Designing a minibinder against a ChsH2 OB-fold domain

The chemical problem at this site was how to cover exposed β-strands that mix greasy methionine, valine and leucine side chains with threonines, arginines and open backbone edges. Burying the nonpolar surface is favorable, but polar groups buried alongside it need partners to replace the water they lose. The target was a ChsH2 C-terminal OB-fold domain-containing protein from a Betaproteobacteria bacterium, and the 69-residue minibinder faced it with helices 3 and 4.

Target sequence: MSDLMQQSPLGVYYEHCKKGELAYQVCTDDNTPVFYPRAVAPGTGSARLEWRVSKGLGTVYATTVMHYRNEPPLNVALIDLDEGFRMMSRVEDIDPMDVKIGMRVKVRIHPGDDKLPPYPVFTPLLHKEGSPQGGGGGEGRSK

Starting binder: NYAHLSDEEAARVAREILARNGVDVDALISKDPYMAENIRNLFRYFVEALKEGDEDLMEQMIAFFQRLQ

The two are predicted to dock like this:
Amino acid sequence: MSDLMQQSPLGVYYEHCKKGELAYQVCTDDNTPVFYPRAVAPGTGSARLEWRVSKGLGTVYATTVMHYRNEPPLNVALIDLDEGFRMMSRVEDIDPMDVKIGMRVKVRIHPGDDKLPPYPVFTPLLHKEGSPQGGGGGEGRSK
Amino acid sequence: NYAHLSDEEAARVAREILARNGVDVDALISKDPYMAENIRNLFRYFVEALKEGDEDLMEQMIAFFQRLQ
């Protein structure tokens, strides 16, 4: 079972996740990204797909908060990766209600659990080491 | 393919696609009134993906809707 998964497009995708990488494919006939793992490109039917590793940088295109009665709220977001593909995921390390359209994010590979292999999520991309802290104890200074 | 549909036409096609994949979006909205507006927002984004021809995103969103049921 596991060997077949490793050799399938989905298996290749998850092997990259295990390495901390968000992989996608490119159709070399027209240089279009194909994110969801496939044997053939959906638009052309071409089998000329090559794997790439995303830099993991993206922008929140859409966001919402899902509520379940007995669990904390969960962010659900559509992320535009800089490489030109869109994926559904979530943004972590931020209050789900504070995720905004246009927010810059970076991928992090969640380790998964007993039921799920490692998979990508996103975190806010802090500009230049959290610019508000760049003032070095600026609060209370009388400069 | 679907870029020129009106919003109403695209929504009907989107419901049909979801139904063929076992998703009744109106039932999802009725199931949990606390999430109804958010599910409507996700459905609107699904309609946008349909009009843009983004099959990869559509497949991801179908799977998400299936898990909500």

All structures and binding effects here were computed, and none was measured. Every mutation was made in the binder and compared with the parent, meaning the best design up to that point.

Trial 1. D56F replaced a helix 4 aspartate that hydrogen bonded to the backbone of target F35, lay against target Y36 and formed a salt bridge with target R38. The prediction placed the variant below the parent. No reliable binding pose emerged, and the ring was probably too bulky and nonpolar for this spot beside a target loop.

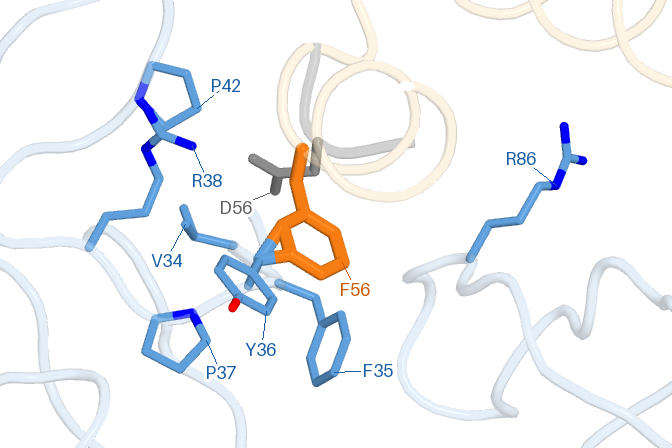
D56F near target F35, Y36 and R38, with the old side chain in gray, the new one in orange and target residues in blue. Here and below, any dashes link polar atoms that lie close in one sampled model; the discussion ignores those that don't recur across predictions.

Trial 2. L57F changed the next residue, a leucine resting on target L78 and R86. In predicted binding, the advantage went to the parent. The variant could not be placed with confidence, so I can only infer that a rigid ring fitted this space less well than leucine.

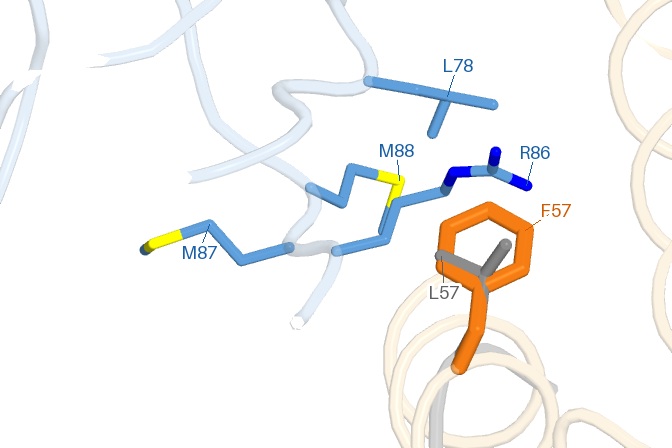
L57F with target L78, R86, M87 and M88.

Trial 3. D56L put a leucine where the aspartate met target F35, Y36 and R38. Carrying it, the modelled complex appeared less stable than the parent's. Its pose was again uncertain. Leucine is much closer to aspartate in shape, which suggested that polarity mattered here as well as size.

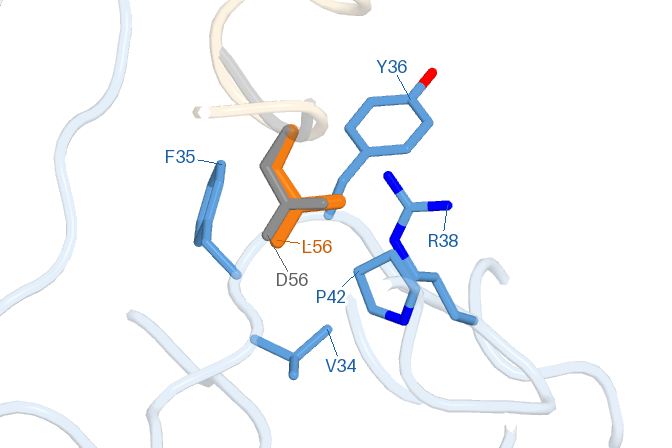
D56L, overlaid on the earlier design's pose, near target F35, Y36 and R38.

Trial 4. Q66L altered a helix 4 glutamine that had no consistent contact with the target. The calculation put it about level with the parent, and it was not kept. The leucine found no steady partner either, so its greasy surface presumably had nothing to cover.

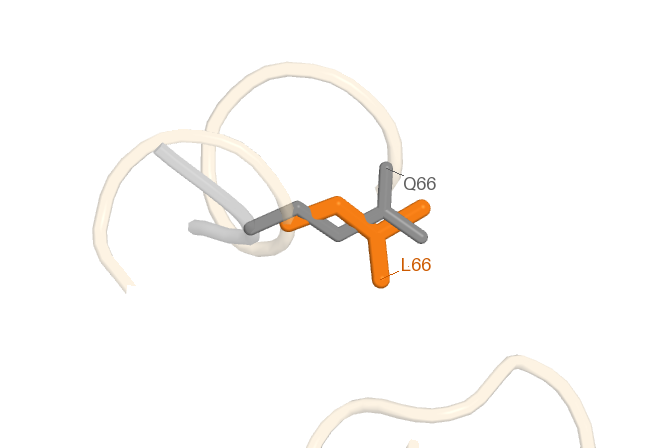
Q66L, with no target residue close enough to be drawn.

Trial 5. M35Q replaced a helix 3 methionine that leaned on target M66. Against the parent, the predicted advantage went to the variant. The glutamine kept that contact, added one with target H67 and hydrogen bonded to the H67 backbone. A flexible chain with a polar tip seemed to suit this junction of strand and loop. M35Q was carried forward.

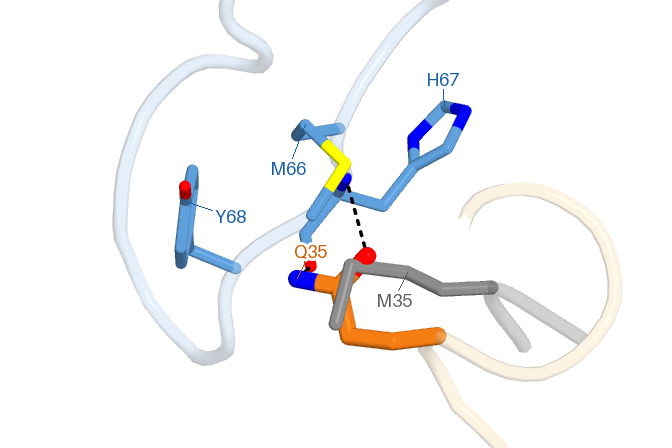
M35Q beside target M66, H67 and Y68.

Trial 6. D56K reversed the charge of the aspartate that paired with target R38 and bonded to the target's F35 backbone. The resulting complex was predicted to be far less stable than the parent's. No trustworthy pose was found, but a long, positive side chain beside an arginine probably brought both repulsion and crowding.

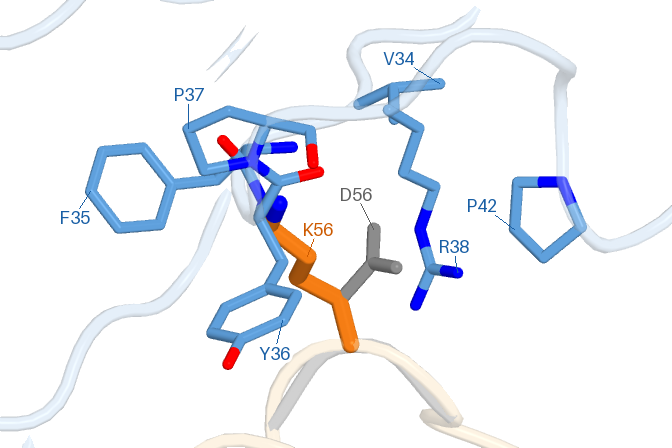
D56K, overlaid on the earlier design's pose, near target F35, Y36 and R38.

Trial 7. Q35Y exchanged the new glutamine, which touched target M66 and H67, for an aromatic residue. The prediction ranked it below the parent. Tyrosine still hydrogen bonded to the target's H67 backbone and lay against H67 and Y68, but it lost M66. The stiff ring may have been unable to serve both strand and loop.

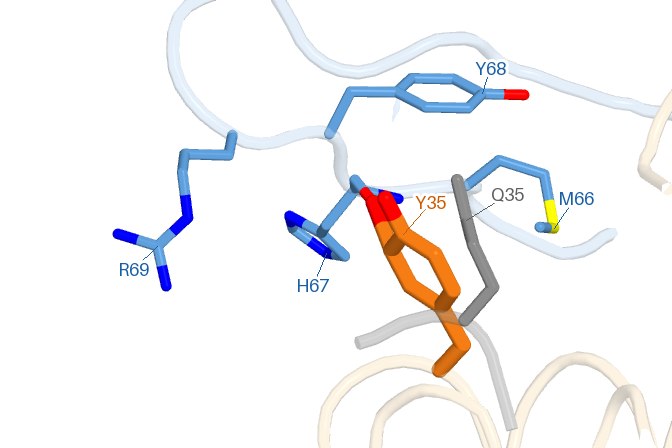
Q35Y with target M66, H67, Y68 and R69.

Trial 8. Q35F replaced the same glutamine, with its target M66 contact and H67 backbone bond. In computed binding, the parent had a large advantage, and the variant had no dependable pose. Phenylalanine differs from tyrosine only by the hydroxyl, so a ring was apparently even less welcome without a polar tip.

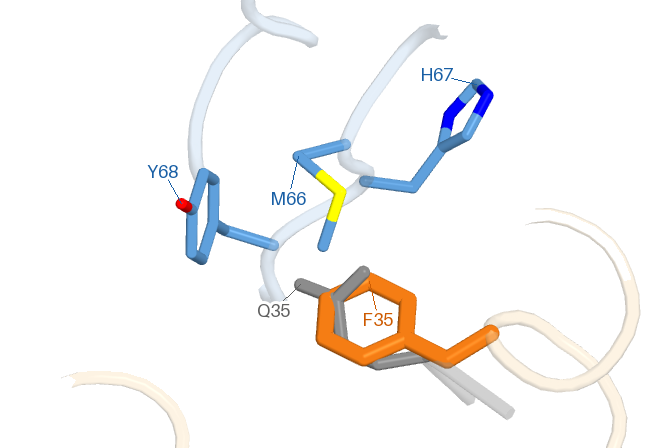
Q35F near target M66, H67 and Y68.

Trial 9. P33D changed a helix 3 proline that made no lasting target contact. With it, the modelled complex appeared more stable than the parent's. The aspartate made no steady contact either, though binder D56 gained packing against target F35. The contacts did not really explain the gain; aspartate often suits the start of a helix, so the effect may have been indirect. P33D was kept.

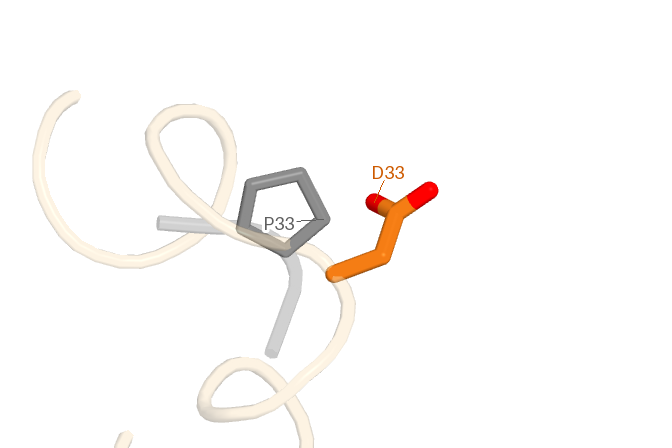
P33D, with no target residue near enough to be shown.

Trial 10. D56N removed the charge from the aspartate, which now packed against target F35, bonded to its backbone and paired with target R38. The calculation placed it roughly level with the parent, which stayed. Asparagine retained only the F35 packing, and binder Q60 lost contact with target Y36. The salt bridge therefore looked dispensable, and a small polar side chain best explained all four substitutions here.

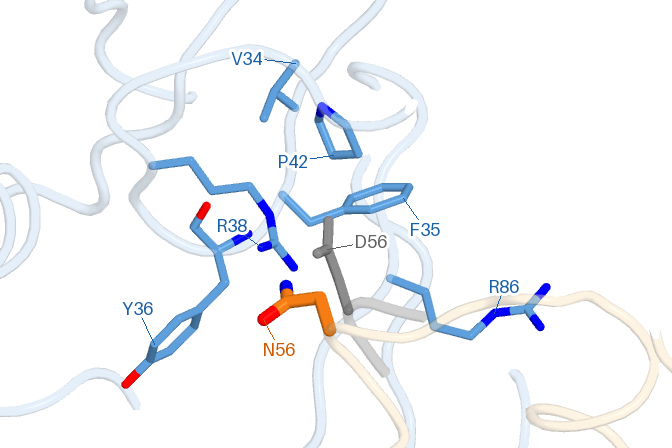
D56N beside target F35, Y36 and R38.

Trial 11. L42M replaced a helix 3 leucine seated on target T64. The predicted comparison favored the parent. Methionine reached target V76 as well as T64, and binder M61 gained target L78, but binder N41 lost its hydrogen bond to T64. The extra nonpolar contact apparently did not repay that loss or the cost of ordering a floppier chain.

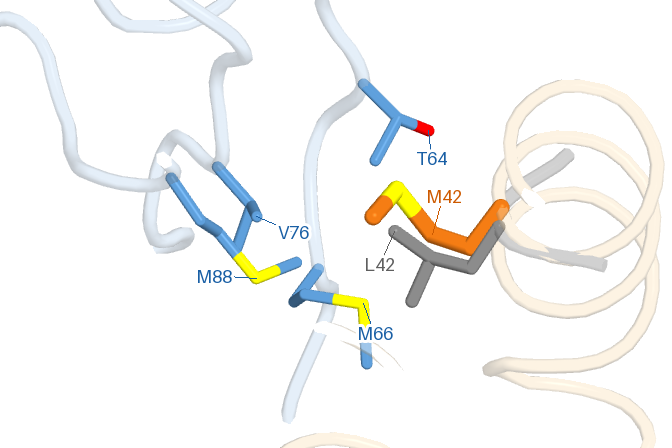
L42M with target T64, M66, V76 and M88.

Trial 12. Q60T shortened a helix 4 glutamine that touched target F35, Y36 and M87 and hydrogen bonded to the backbone of target M88. With threonine there, the computed complex appeared far less stable than the parent's. Its placement was unreliable. Threonine was probably too short to reach the strand backbone, and its β-branch also suits helices poorly.

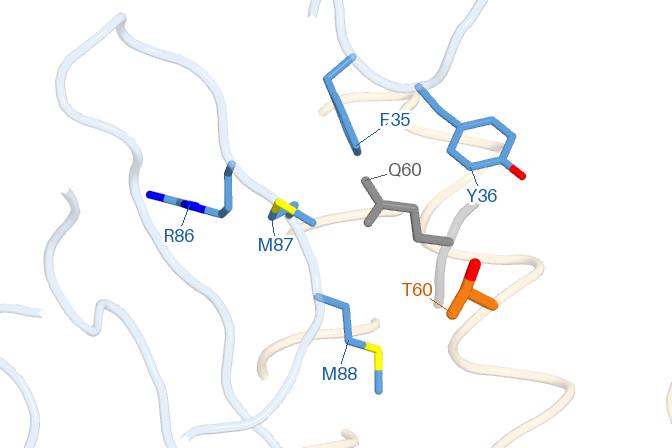
Q60T among target F35, Y36, R86, M87 and M88.

Trial 13. L68D put a negative charge near the end of helix 4, where leucine only grazed target M66. The prediction placed it below the parent. Aspartate just brushed target M66 and Y68, while binder Y34 lost its packing against that tyrosine. An acid is generally unfavorable at a helix C-terminus, which may have contributed.

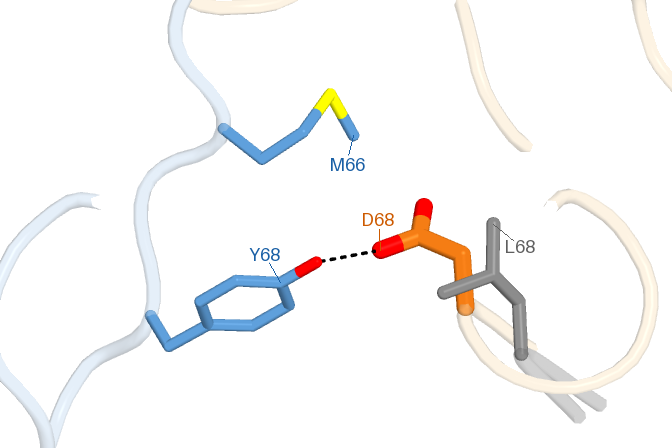
L68D near target M66 and Y68.

Trial 14. N38Q lengthened a helix 3 asparagine that, in this parent, hydrogen bonded to target T64 and the V65 backbone and packed against V65. The parent came out ahead in predicted binding. Glutamine only skimmed target residues T64 through H67, and binder N41 lost its bond to T64. There was probably too little room between helix and strand for the extra methylene.

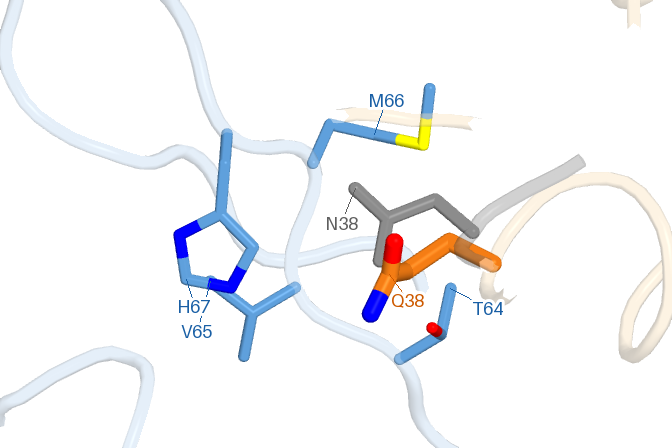
N38Q facing target T64, V65, M66 and H67.

Trial 15. L68K placed a positive charge at the leucine that lightly touched target M66. Carrying it, the modelled complex appeared more stable than the parent's. Lysine also only grazed M66, while binder L42 gained contact with target M88. Direct contacts explained little, but a positive charge suits a helix C-terminus, consistent with the opposite result for aspartate. L68K joined the parent.

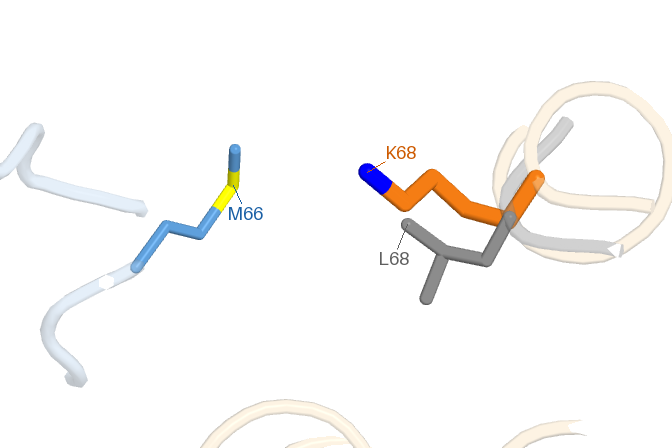
L68K beside target M66.

Trial 16. Y34I replaced a helix 3 tyrosine lying against target Y68 and R69. The calculation put it far below the parent. Isoleucine touched target H67 instead. Binder N38 gained a bond to the target's V65 backbone, but binder N41 lost packing on target T64 and binder Y45 lost its bond to the target's T63 backbone. Without the broad ring on the loop, the helix may have shifted.

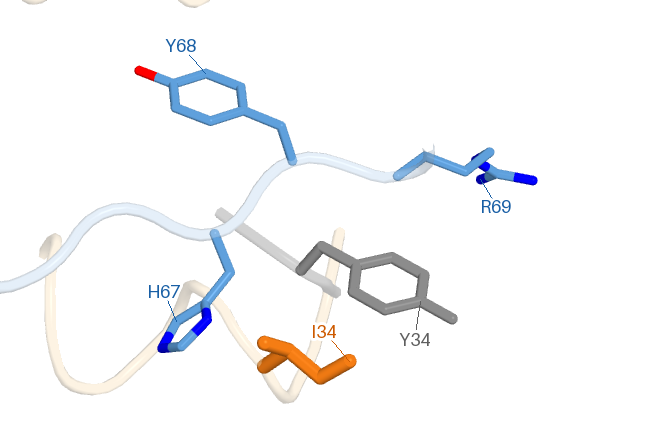
Y34I with target H67, Y68 and R69.

Trial 17. Y45H changed the helix 3 tyrosine that covered target A62 and L78 and hydrogen bonded to the target's T63 backbone. In predicted binding, the parent won by a wide margin. Histidine kept the packing but not the bond, and binder N41 lost hold of target T64. A few new contacts elsewhere did not compensate, suggesting that tyrosine's reach to the backbone mattered.

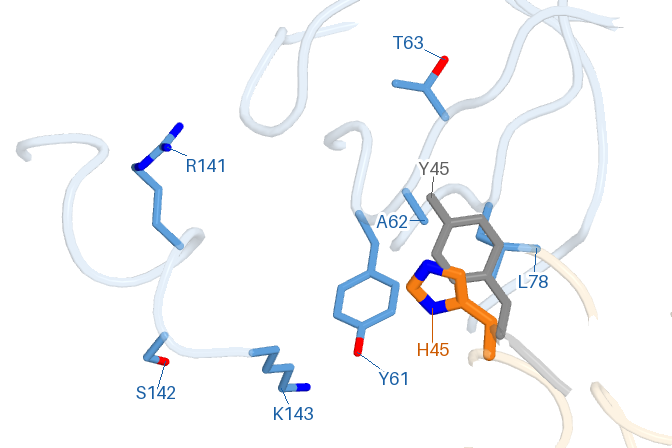
Y45H near target Y61, A62, T63 and L78.

Trial 18. N38G removed the side chain of the asparagine, then bonded to target T64 and resting on target V65 and M66. The resulting complex was predicted to be more stable than the parent's. Glycine hardly touched those residues, but binder Q35 gained packing on target M66 and Y68, and binder I39 gained M66. Q35 also gave up its bond to the target's H67 backbone. Less bulk probably let the helix settle closer, in keeping with the glutamine result. N38G was retained.

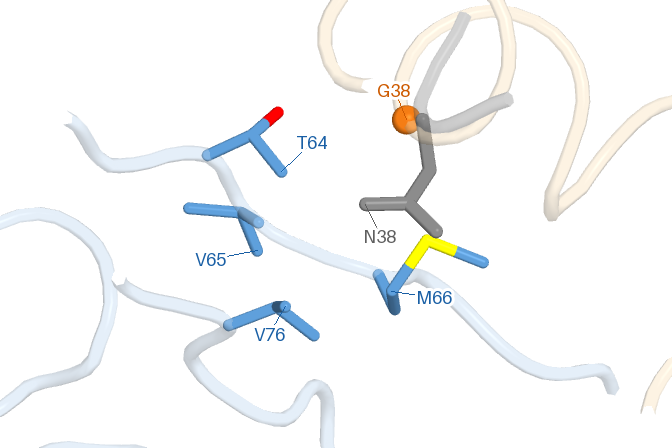
N38G facing target T64, V65, M66 and V76.

Trial 19. F64Y added a hydroxyl to a helix 4 phenylalanine resting on target M88. The prediction left it about even with the parent, so it was not adopted. Tyrosine made the same contact, and the hydroxyl seemed neither to find a partner nor to get in the way.

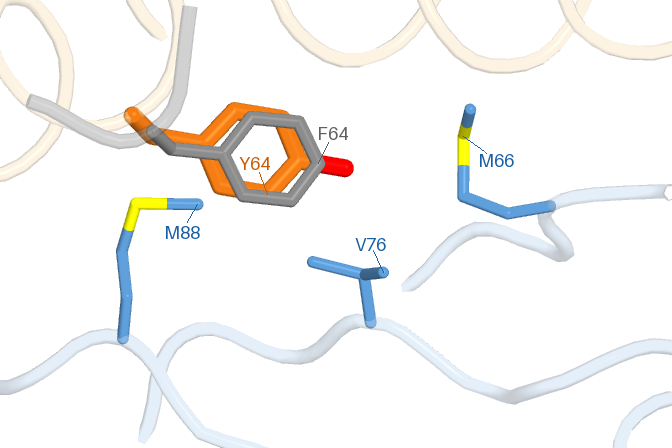
F64Y with target M66, V76 and M88.

The best design overall carried P33D+M35Q+N38G+L68K. It was predicted to bind far better than the starting design, and its modelled interface was confident.

Final binder: NYAHLSDEEAARVAREILARNGVDVDALISKDDYQAEGIRNLFRYFVEALKEGDEDLMEQMIAFFQRKQ

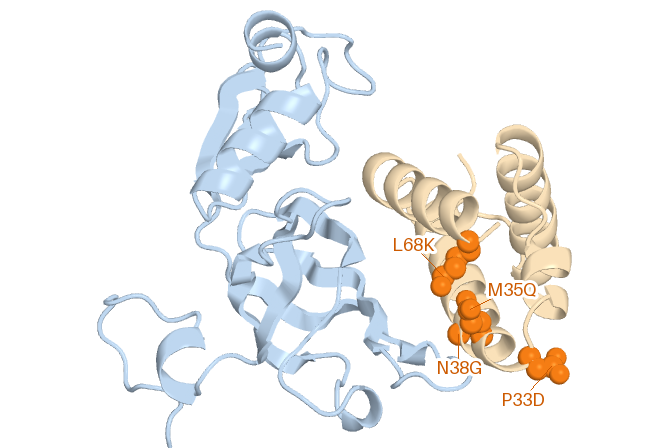
The whole final complex, with the target in pale blue, the binder in pale orange and the side chains that differ from the start as orange spheres.

On helix 3, the predictions favored tyrosine at binder position 34, against the target's H67 to R69 loop, and at 45, where it covered target A62 and L78 and bonded to the T63 backbone. Between them, they favored flexible glutamine at 35, glycine at the apparently tight position 38 and leucine at 42 over target T64, V76 and M88. Binder N41 was never mutated, but several poorer variants lost contact between it and target T64.

On helix 4, the predictions favored a small polar residue at 56, leucine at 57 and the long reach of Q60 to the backbone of target R86 and M88. Either phenylalanine or tyrosine served at 64. At the margins, aspartate was preferred at 33, as was lysine at 68, which hydrogen bonded to target Y68 in the final model. Binder E52 and D54 paired with target R86, and E59 with target R38, though these were untested.

The changes to avoid, by the same predictions, were rings at binder positions 35 and 57, a longer chain at 38, methionine at 42, greasy or positive residues at 56, an acid at 68 and shorter side chains at 34, 45 or 60.